The target was a DUF86 domain-containing protein from Thermococcus. The site lay on its helices, where a largely acidic stretch adjoined a patch of leucines and lysines.

Target sequence: MKVRELLEILDETIAAVRIAIVSNQQRALESPHTSYEFTQRAIELQEDLDDLLKARDLLTRLDPEDDVENHFSREELEKFLKLLELLQKADAHAY

Starting antibody Fv: VH: EVQLVESGGGLVKPGGSLKLSCAASGFTFSSSWMSWVRQTPEKRLEWVAMINRDGSNKYYPDSVKGRFTISRDNAKNTLYLQMSSLRSEDTAMYYCARGPRLLGFDYWGQGTLVTVSA VL: DIQMTQSPASQSASLGESVTITCLASQTVGEILAWYQQKPGKSPQLLIYAADLLQDGVPSRFSGSGSGTKFSFKISSLQAEDFVSYYCQQSNSYPYTFGGGTKLEIK

Predicted complex (target, then binder):
Amino acid sequence: MKVRELLEILDETIAAVRIAIVSNQQRALESPHTSYEFTQRAIELQEDLDDLLKARDLLTRLDPEDDVENHFSREELEKFLKLLELLQKADAHAY
Amino acid sequence: EVQLVESGGGLVKPGGSLKLSCAASGFTFSSSWMSWVRQTPEKRLEWVAMINRDGSNKYYPDSVKGRFTISRDNAKNTLYLQMSSLRSEDTAMYYCARGPRLLGFDYWGQGTLVTVSA
Amino acid sequence: DIQMTQSPASQSASLGESVTITCLASQTVGEILAWYQQKPGKSPQLLIYAADLLQDGVPSRFSGSGSGTKFSFKISSLQAEDFVSYYCQQSNSYPYTFGGGTKLEIK
Repeated sequence: MKVRELLEILDETIAAVRIAIVSNQQRALESPHTSYEFTQRAIELQEDLDDLLKARDLLTRLDPEDDVENHFSREELEKFLKLLELLQKADAHAY
Repeated sequence: EVQLVESGGGLVKPGGSLKLSCAASGFTFSSSWMSWVRQTPEKRLEWVAMINRDGSNKYYPDSVKGRFTISRDNAKNTLYLQMSSLRSEDTAMYYCARGPRLLGFDYWGQGTLVTVSA
Repeated sequence: DIQMTQSPASQSASLGESVTITCLASQTVGEILAWYQQKPGKSPQLLIYAADLLQDGVPSRFSGSGSGTKFSFKISSLQAEDFVSYYCQQSNSYPYTFGGGTKLEIK
């Protein structure tokens, strides 16, 4: 996997998280009975977004054609990719 | 090496108060969500509090809400649980744990015992 | 609240056999499910997170599977040290909840 390919997955994840934040904020306004849960979820996603933006900043400093495994262990990469996958589902009722 | 060391447990009468501490080392404490998890004498595990990175948000189940307060001091790498209005059903081993955000509770302390008895 | 129904409550097996433990969630928890091992007198230890990912340092004889409401945990080629207690736990929704546990006993 090239650094540019990981950046593409990361940027898709960032976009999905931004949408999920707005969606949960809207649900909090529309659902007084459950507004606490949606507000808490939006706060969690905001912290996840901060982490994703920090990761993006670090990755953009690397050569986009370099192999990601030159910078991360196999285990670190698999864990990171799984986290990105879970965050991409943030607004799909999986969470 | 990640280490979490709880302290402050003991014997307390119903209606009493107790403050637990957890000293953290071996990781960036200020970047981690932290929790307290208890295990009853019946071996049931129960999450009782969670706090975000800067302590601005705190989370509790209904069983302890209004009685327990989680807090953190990131300059001292220390997590706290202030317990008040203690009941016999609060008798448990109290664990400090990192998480569980997406990854589960990946590190646990050895626990501190709280016994609530008349 | 999401109820986690863990079965069986106890299981007997012999060294070298395989066992499977099941957790059922009363509502979907997606893939946000973890499995813990607890040896007597010790704190729980994370074995599996995100339903199927092994925590660093966990032997490959441990595995997990499932999504949504039904999850399985398998130990292949049972070792003597594996005859202890196991718990599932969801962290998809507040309040976070644990299964009732499974005690694994040697025949």

All structures and binding effects described here were computed, and none were measured. HC and LC mark the binder's heavy and light chains, and unmarked residues belong to the target. Numbering is sequential along each chain. Each design was built on and compared with the baseline, the best design so far, and swaps were carried forward only where stated.

## Design 1: HC N52D

The HC N52D variant was predicted to bind more weakly than the baseline. HC Asn52, in CDR-H2, had hydrogen-bonded to Glu47. The variant could not be placed reliably, but aspartate probably replaced a hydrogen-bond donor with a charge that repelled the glutamate.

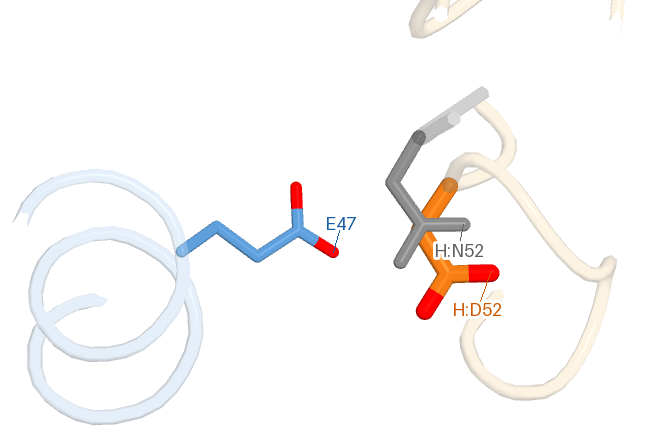
HC N52D near Glu47, with the old side chain gray, the new one orange and the target's residues blue. These views use one predicted model apiece and draw its polar contacts as dashes; the text goes by what most predictions agree on, which may be fewer bonds.

## Design 2: HC N52S, R53N, N57E and LC N92D

With HC N52S, R53N and N57E plus LC N92D, modelled binding was greatly diminished. Previously, HC Asn52 had bonded to Glu47, HC Arg53 had paired with Asp51, HC Asn57 had rested on Ile43, and LC Asn92 had contacted the Ala94 backbone and Tyr95. No dependable pose emerged. Making the binder more negative opposite an acidic surface was a plausible cause, though no swap was isolated.

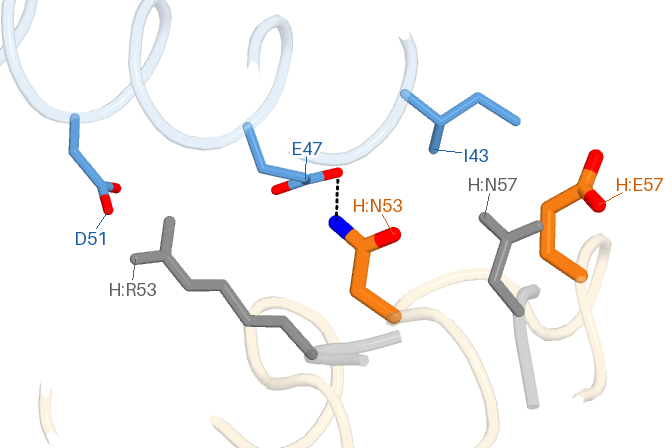
HC R53N and N57E with Ile43, Glu47 and Asp51.

## Design 3: HC R101P

Variant HC R101P showed a large loss in predicted affinity. HC Arg101, in CDR-H3, had lain against Glu44 and formed a salt bridge with Asp48, despite the nearby Arg41. The new pose was uncertain, but proline removed that charge and may also have distorted the loop.

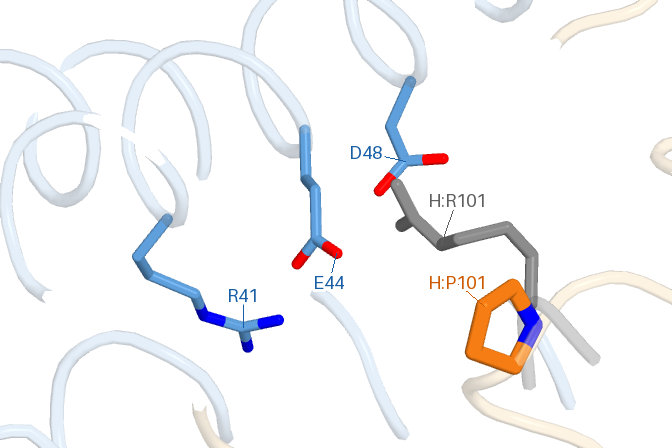
HC R101P with Arg41, Glu44 and Asp48.

## Design 4: HC L102P

The expected effect of HC L102P was neither stronger nor weaker binding. The CDR-H3 leucine had covered Leu83 and Leu87, whereas proline reached only Leu83. New contacts elsewhere, including a salt bridge from LC Asp56 to Lys79, may have offset the smaller hydrophobic surface.

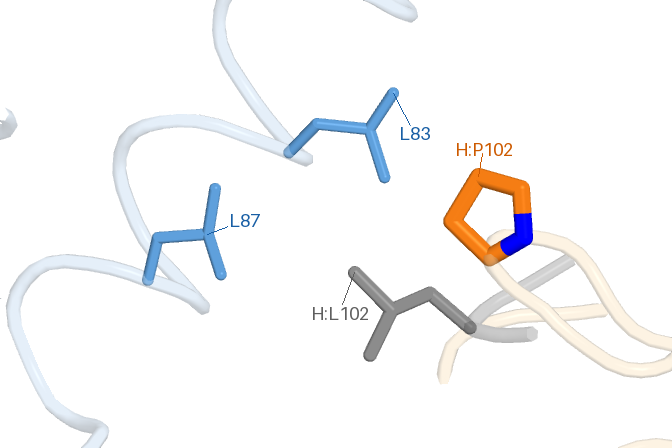
HC L102P beside Leu83 and Leu87.

## Design 5: LC I32P

Computed binding of the LC I32P variant was on par with the baseline. Both nonpolar side chains at this CDR-L1 position sat against Leu86, which may explain the tolerance. HC Trp33 lost its hydrogen bond to Glu47, while CDR-H2 gained packing on Glu47 and Asp51.

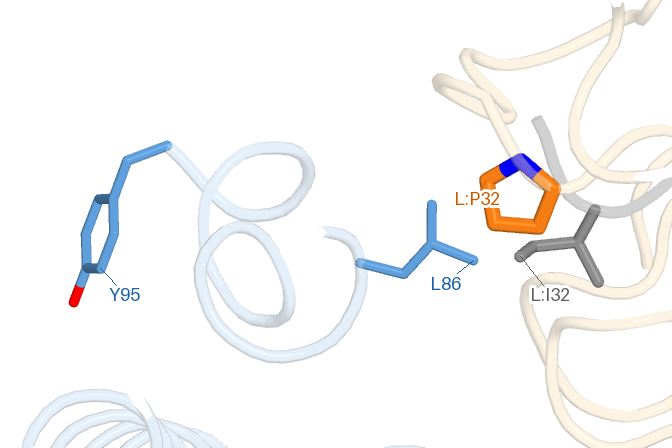
LC I32P with Leu86 and Tyr95.

## Design 6: HC R101Y and LC Y49W, L53T, N92M

Combining HC R101Y with LC Y49W, L53T and N92M diminished predicted binding. In the baseline, HC Arg101 paired with Asp48, framework residue LC Tyr49 met Lys79, LC Leu53 met Lys82, and LC Asn92 bonded to the Ala94 backbone. Losing the arginine's charge could have contributed, but without a trustworthy pose the cause remained unresolved.

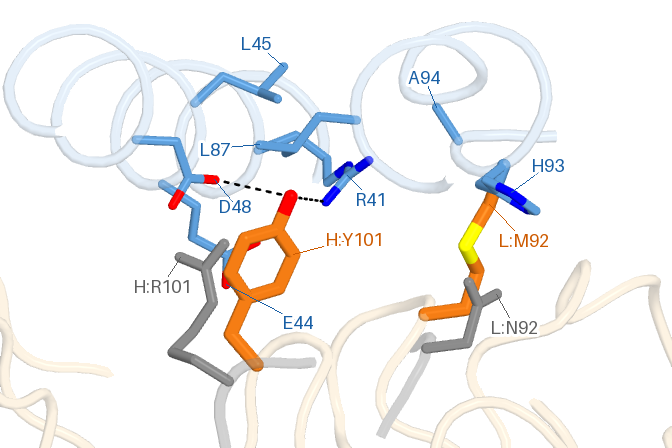
HC R101Y and LC N92M with Arg41, Glu44, Leu45, Asp48, Leu87, His93 and Ala94.

## Design 7: HC Y59S and LC T28H

The variant carrying HC Y59S and LC T28H gained predicted affinity and became the baseline. HC Tyr59, in CDR-H2, had leaned on Gln40, and the smaller serine hydrogen-bonded to it instead. LC His28 grazed Tyr95, where threonine had made no lasting contact.

Elsewhere, LC Asp56 paired with Lys79, LC Tyr96 bonded to Glu44 and the LC Asn92 backbone bonded to Arg41, although LC Glu31 lost Lys89. A better polar fit was a reasonable explanation, but neither swap was tested alone.

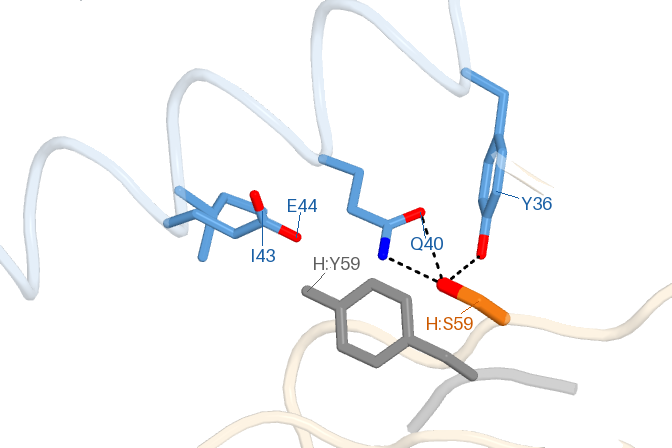
HC Y59S with Tyr36, Gln40, Ile43 and Glu44.

## Design 8: LC H28L

LC H28L was expected to leave binding about the same. Leucine brushed Ala94 much as histidine had brushed Tyr95, and the LC Asp56 bridge to Lys79 disappeared. This CDR-L1 position seemed peripheral, hinting that HC Ser59 had mattered more in the preceding design.

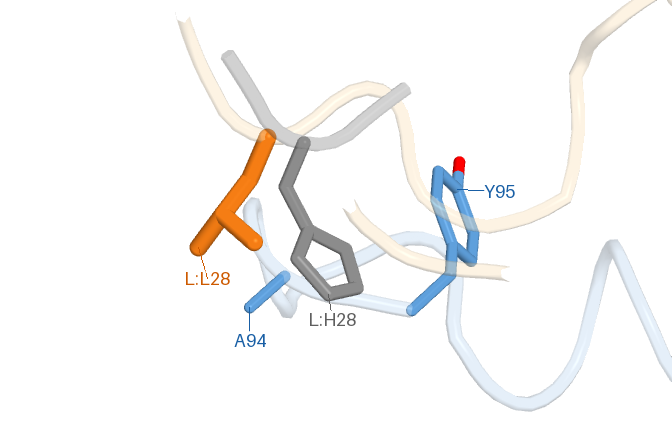
LC H28L near Ala94 and Tyr95.

## Design 9: HC R53L

The HC R53L variant was modelled as binding far more weakly than the baseline. HC Arg53, in CDR-H2, had lain along Glu47 and formed salt bridges with both Glu47 and Asp51. The variant had no reliable pose, and leucine presumably offered these carboxylates nothing in place of the lost charge.

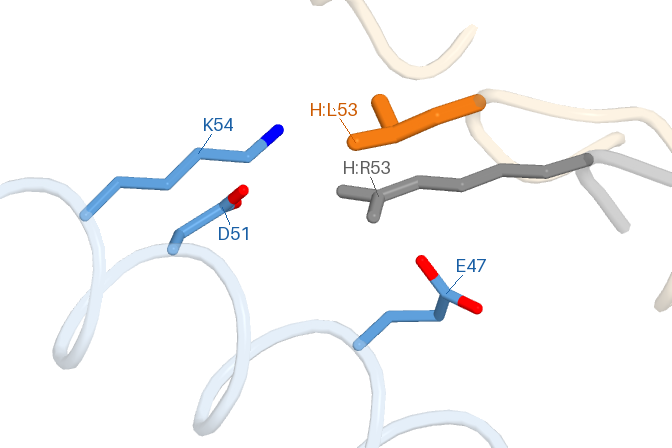
HC R53L with Glu47, Asp51 and Lys54.

## Design 10: LC E31G

In mutant LC E31G, predicted binding was diminished. LC Glu31, in CDR-L1, had paired with Lys82 and rested on Leu86, albeit close to Glu85. Glycine only skimmed Leu86 and His93, and LC Ile32 also lost Leu86. The glutamate's salt bridge and packing apparently outweighed any repulsion.

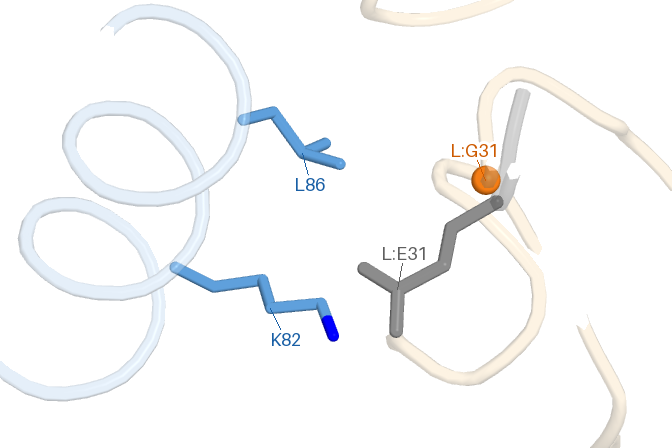
LC E31G beside Lys82 and Leu86.

## Design 11: HC W33H

Variant HC W33H showed a gain in computed affinity and was carried forward. The CDR-H1 tryptophan had spread across Ile43, Glu44 and Glu47, hydrogen-bonding to the last. Histidine kept that bond with less packing. HC Arg53 exchanged its Glu47 salt bridge for a bond to that residue's backbone, and HC Asn57 settled against Gln40. A smaller, more polar ring may have suited this charged surface better.

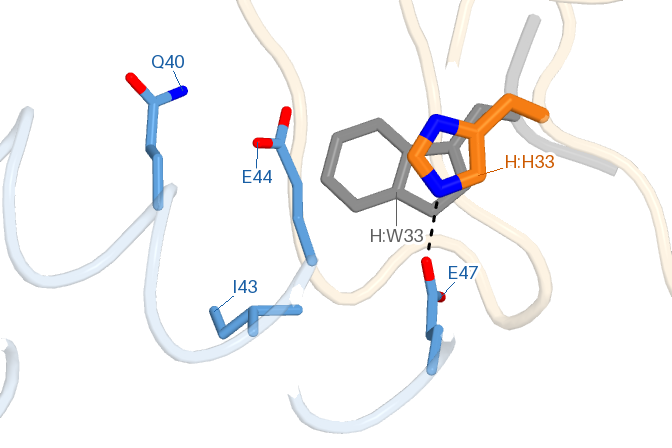
HC W33H with Gln40, Ile43, Glu44 and Glu47.

## Design 12: HC N57T

The predicted effect of HC N57T was stronger binding, and the swap joined the baseline. Threonine kept this CDR-H2 position against Gln40 and Ile43 but gave up asparagine's hydrogen bond to Gln40, while LC Glu31 lost its Leu86 contact. Threonine's methyl group might suit Ile43, but the contacts did not explain the gain.

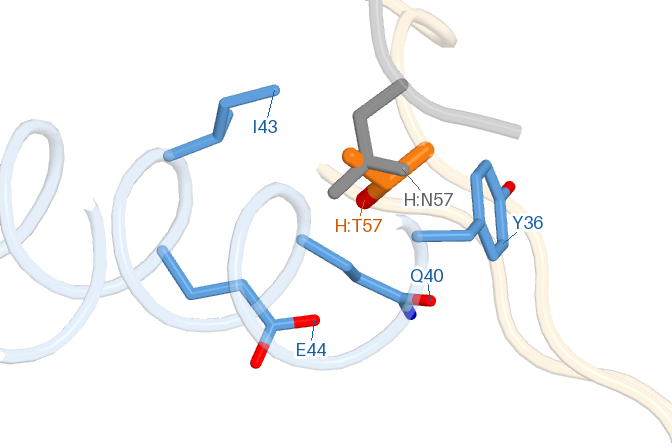
HC N57T with Tyr36, Gln40, Ile43 and Glu44.

## Design 13: HC S56R

Modelled binding of the HC S56R variant roughly matched the baseline. Serine and arginine both made only glancing contact with Ile43 from CDR-H2. The added charge found no acidic partner, which probably explained its lack of effect.

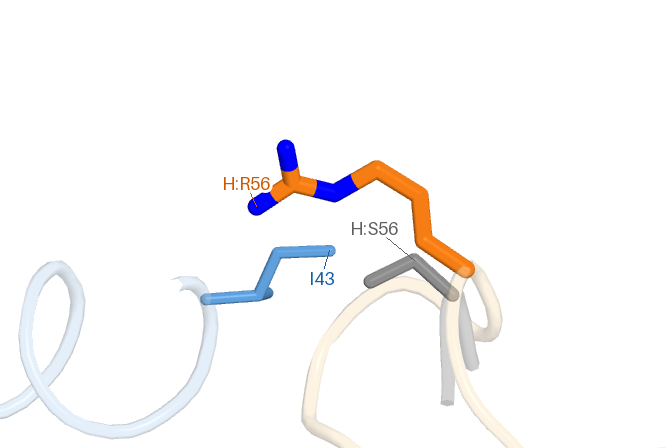
HC S56R near Ile43.

## Design 14: HC R53N

With HC R53N, predicted binding was sharply diminished. HC Arg53 had contacted Glu47 through packing and a backbone hydrogen bond, and had paired with Asp51. The variant's placement was uncertain, but a short, neutral amide seemed no better a substitute than leucine.

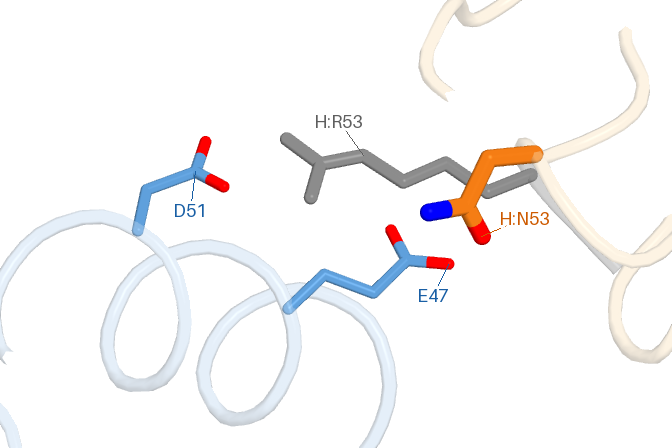
HC R53N with Glu47 and Asp51, the variant laid onto the earlier design's pose.

## Design 15: HC R53Q

Variant HC R53Q showed a large loss in modelled affinity. Glutamine reached Asp51, but with a hydrogen bond in place of the salt bridge. The pose shifted, with HC His33 and HC Asn52 losing their bonds to Glu47 and the histidine turning to Asp51. Together with the leucine and asparagine results, this suggested that arginine's charge and reach anchored the loop.

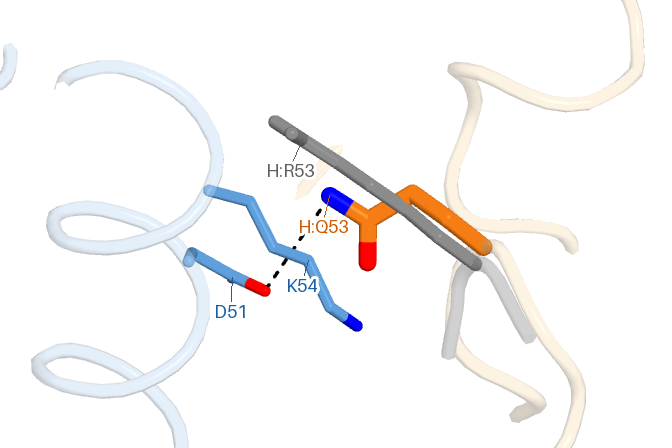
HC R53Q with Asp51 and Lys54, the old binder laid onto the new pose.

## Design 16: HC N52D, R53Q, T57E and LC Y94F

HC N52D, R53Q and T57E with LC Y94F were expected to make binding much weaker. The binder shifted, and HC Gln53 scarcely reached Asp51. HC Asp52 paired with Lys54 but sat near Asp50 and Asp51, while HC Glu57 faced Glu47 and Asp50. In CDR-L3, LC Phe94 lacked tyrosine's hydroxyl and bonded to Glu44 through its backbone. Charge repulsion probably compounded the loss of the arginine.

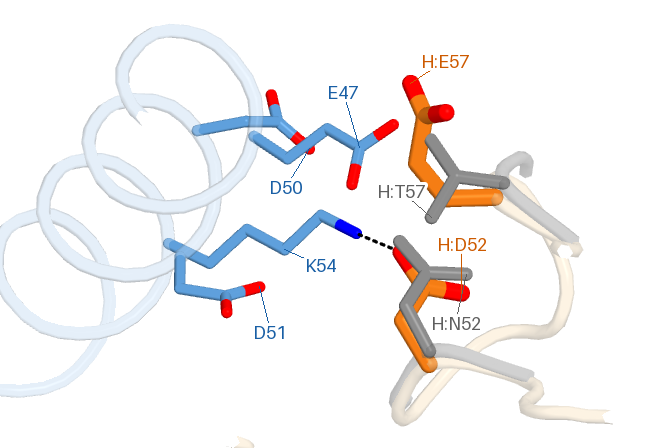
HC T57E and N52D with Glu47, Asp50, Asp51 and Lys54, the old binder laid onto the new pose.

## Design 17: HC D54Y

Computed binding of the HC D54Y variant was far weaker than that of the baseline. HC Asp54, in CDR-H2, had sat near the like-charged Glu47, and tyrosine only brushed Glu47 and Asp50. However, HC Arg53 lost its backbone bond to Glu47, HC Thr57 left Ile43, and HC Arg101 lost a salt bridge with Glu44. The bulky ring may have disturbed the loop, outweighing any relief of repulsion.

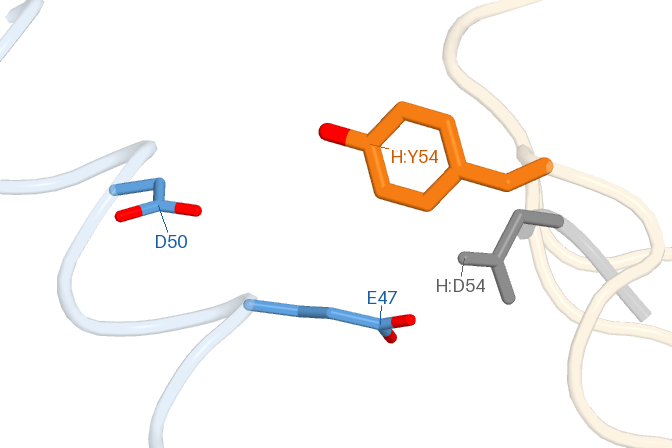
HC D54Y near Glu47 and Asp50.

## Design 18: HC S56R, P100G, L103S and LC I32L

With HC S56R, P100G and L103S plus LC I32L, predicted binding was enhanced, and all four swaps were kept. HC Arg56 now rested on Ile43 and LC Leu32 grazed Leu86. In CDR-H3, HC Gly100 made no stable contact, like the proline before it, and HC Ser103 gave up leucine's contact with Lys79.

Some packing on Lys79, Lys82 and Leu83 was lost elsewhere, but Lys82 gained a salt bridge from LC Asp52 and a backbone hydrogen bond from LC Ala50. A more flexible, less bulky CDR-H3 may have let the light chain resettle. HC S56R alone had been neutral, and no single swap could be credited.

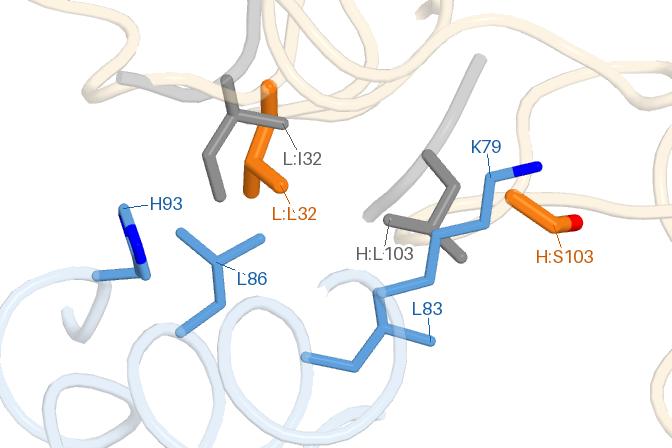
LC I32L and HC L103S with Lys79, Leu83, Leu86 and His93.

## The final design

Design 18 was the best overall, with far stronger predicted binding than the start and a confidently modelled interface. It carried HC W33H, S56R, N57T, Y59S, P100G and L103S, and LC T28H and I32L.

Final sequence: VH: EVQLVESGGGLVKPGGSLKLSCAASGFTFSSSHMSWVRQTPEKRLEWVAMINRDGRTKSYPDSVKGRFTISRDNAKNTLYLQMSSLRSEDTAMYYCARGGRLSGFDYWGQGTLVTVSA VL: DIQMTQSPASQSASLGESVTITCLASQHVGELLAWYQQKPGKSPQLLIYAADLLQDGVPSRFSGSGSGTKFSFKISSLQAEDFVSYYCQQSNSYPYTFGGGTKLEIK

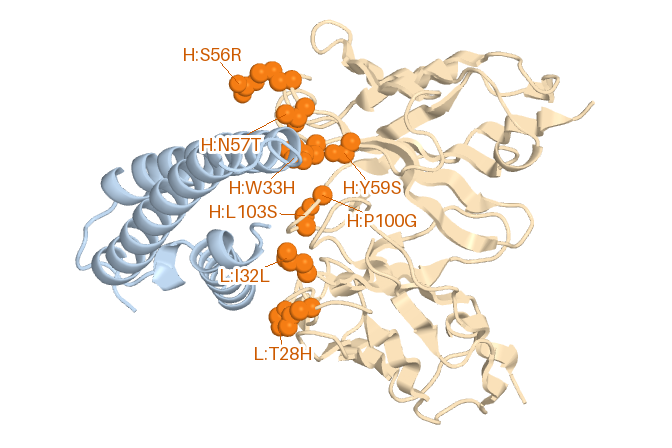
The final complex, with the target pale blue, the binder pale orange and side chains that differ from the start as orange spheres.

## What the predictions favored

On the acidic helix, the predictions favored positive charges and hydrogen-bond donors. The clearest requirement was HC Arg53 opposite Asp51, supported by HC His33 and HC Asn52 at Glu47, and by HC Arg101 and LC Tyr94 at Glu44. Small hydroxyl side chains suited the neighboring surface, with HC Thr57 against Gln40 and Ile43 and HC Ser59 bonded to Gln40.

The other patch favored acidic partners for its lysines: LC Glu31 and LC Asp52 at Lys82, and LC Asp56 at Lys79. HC Leu102 supplied nonpolar cover for Leu86 and Leu87, although proline was tolerated there, and LC positions 28 and 32 also accepted variation.

The predictions argued against replacing HC Arg53 or HC Arg101, removing the LC Glu31 side chain, or putting tyrosine at HC position 54. They also disfavored an acid at HC position 52 and possibly at HC position 57, where one was tried only alongside other swaps.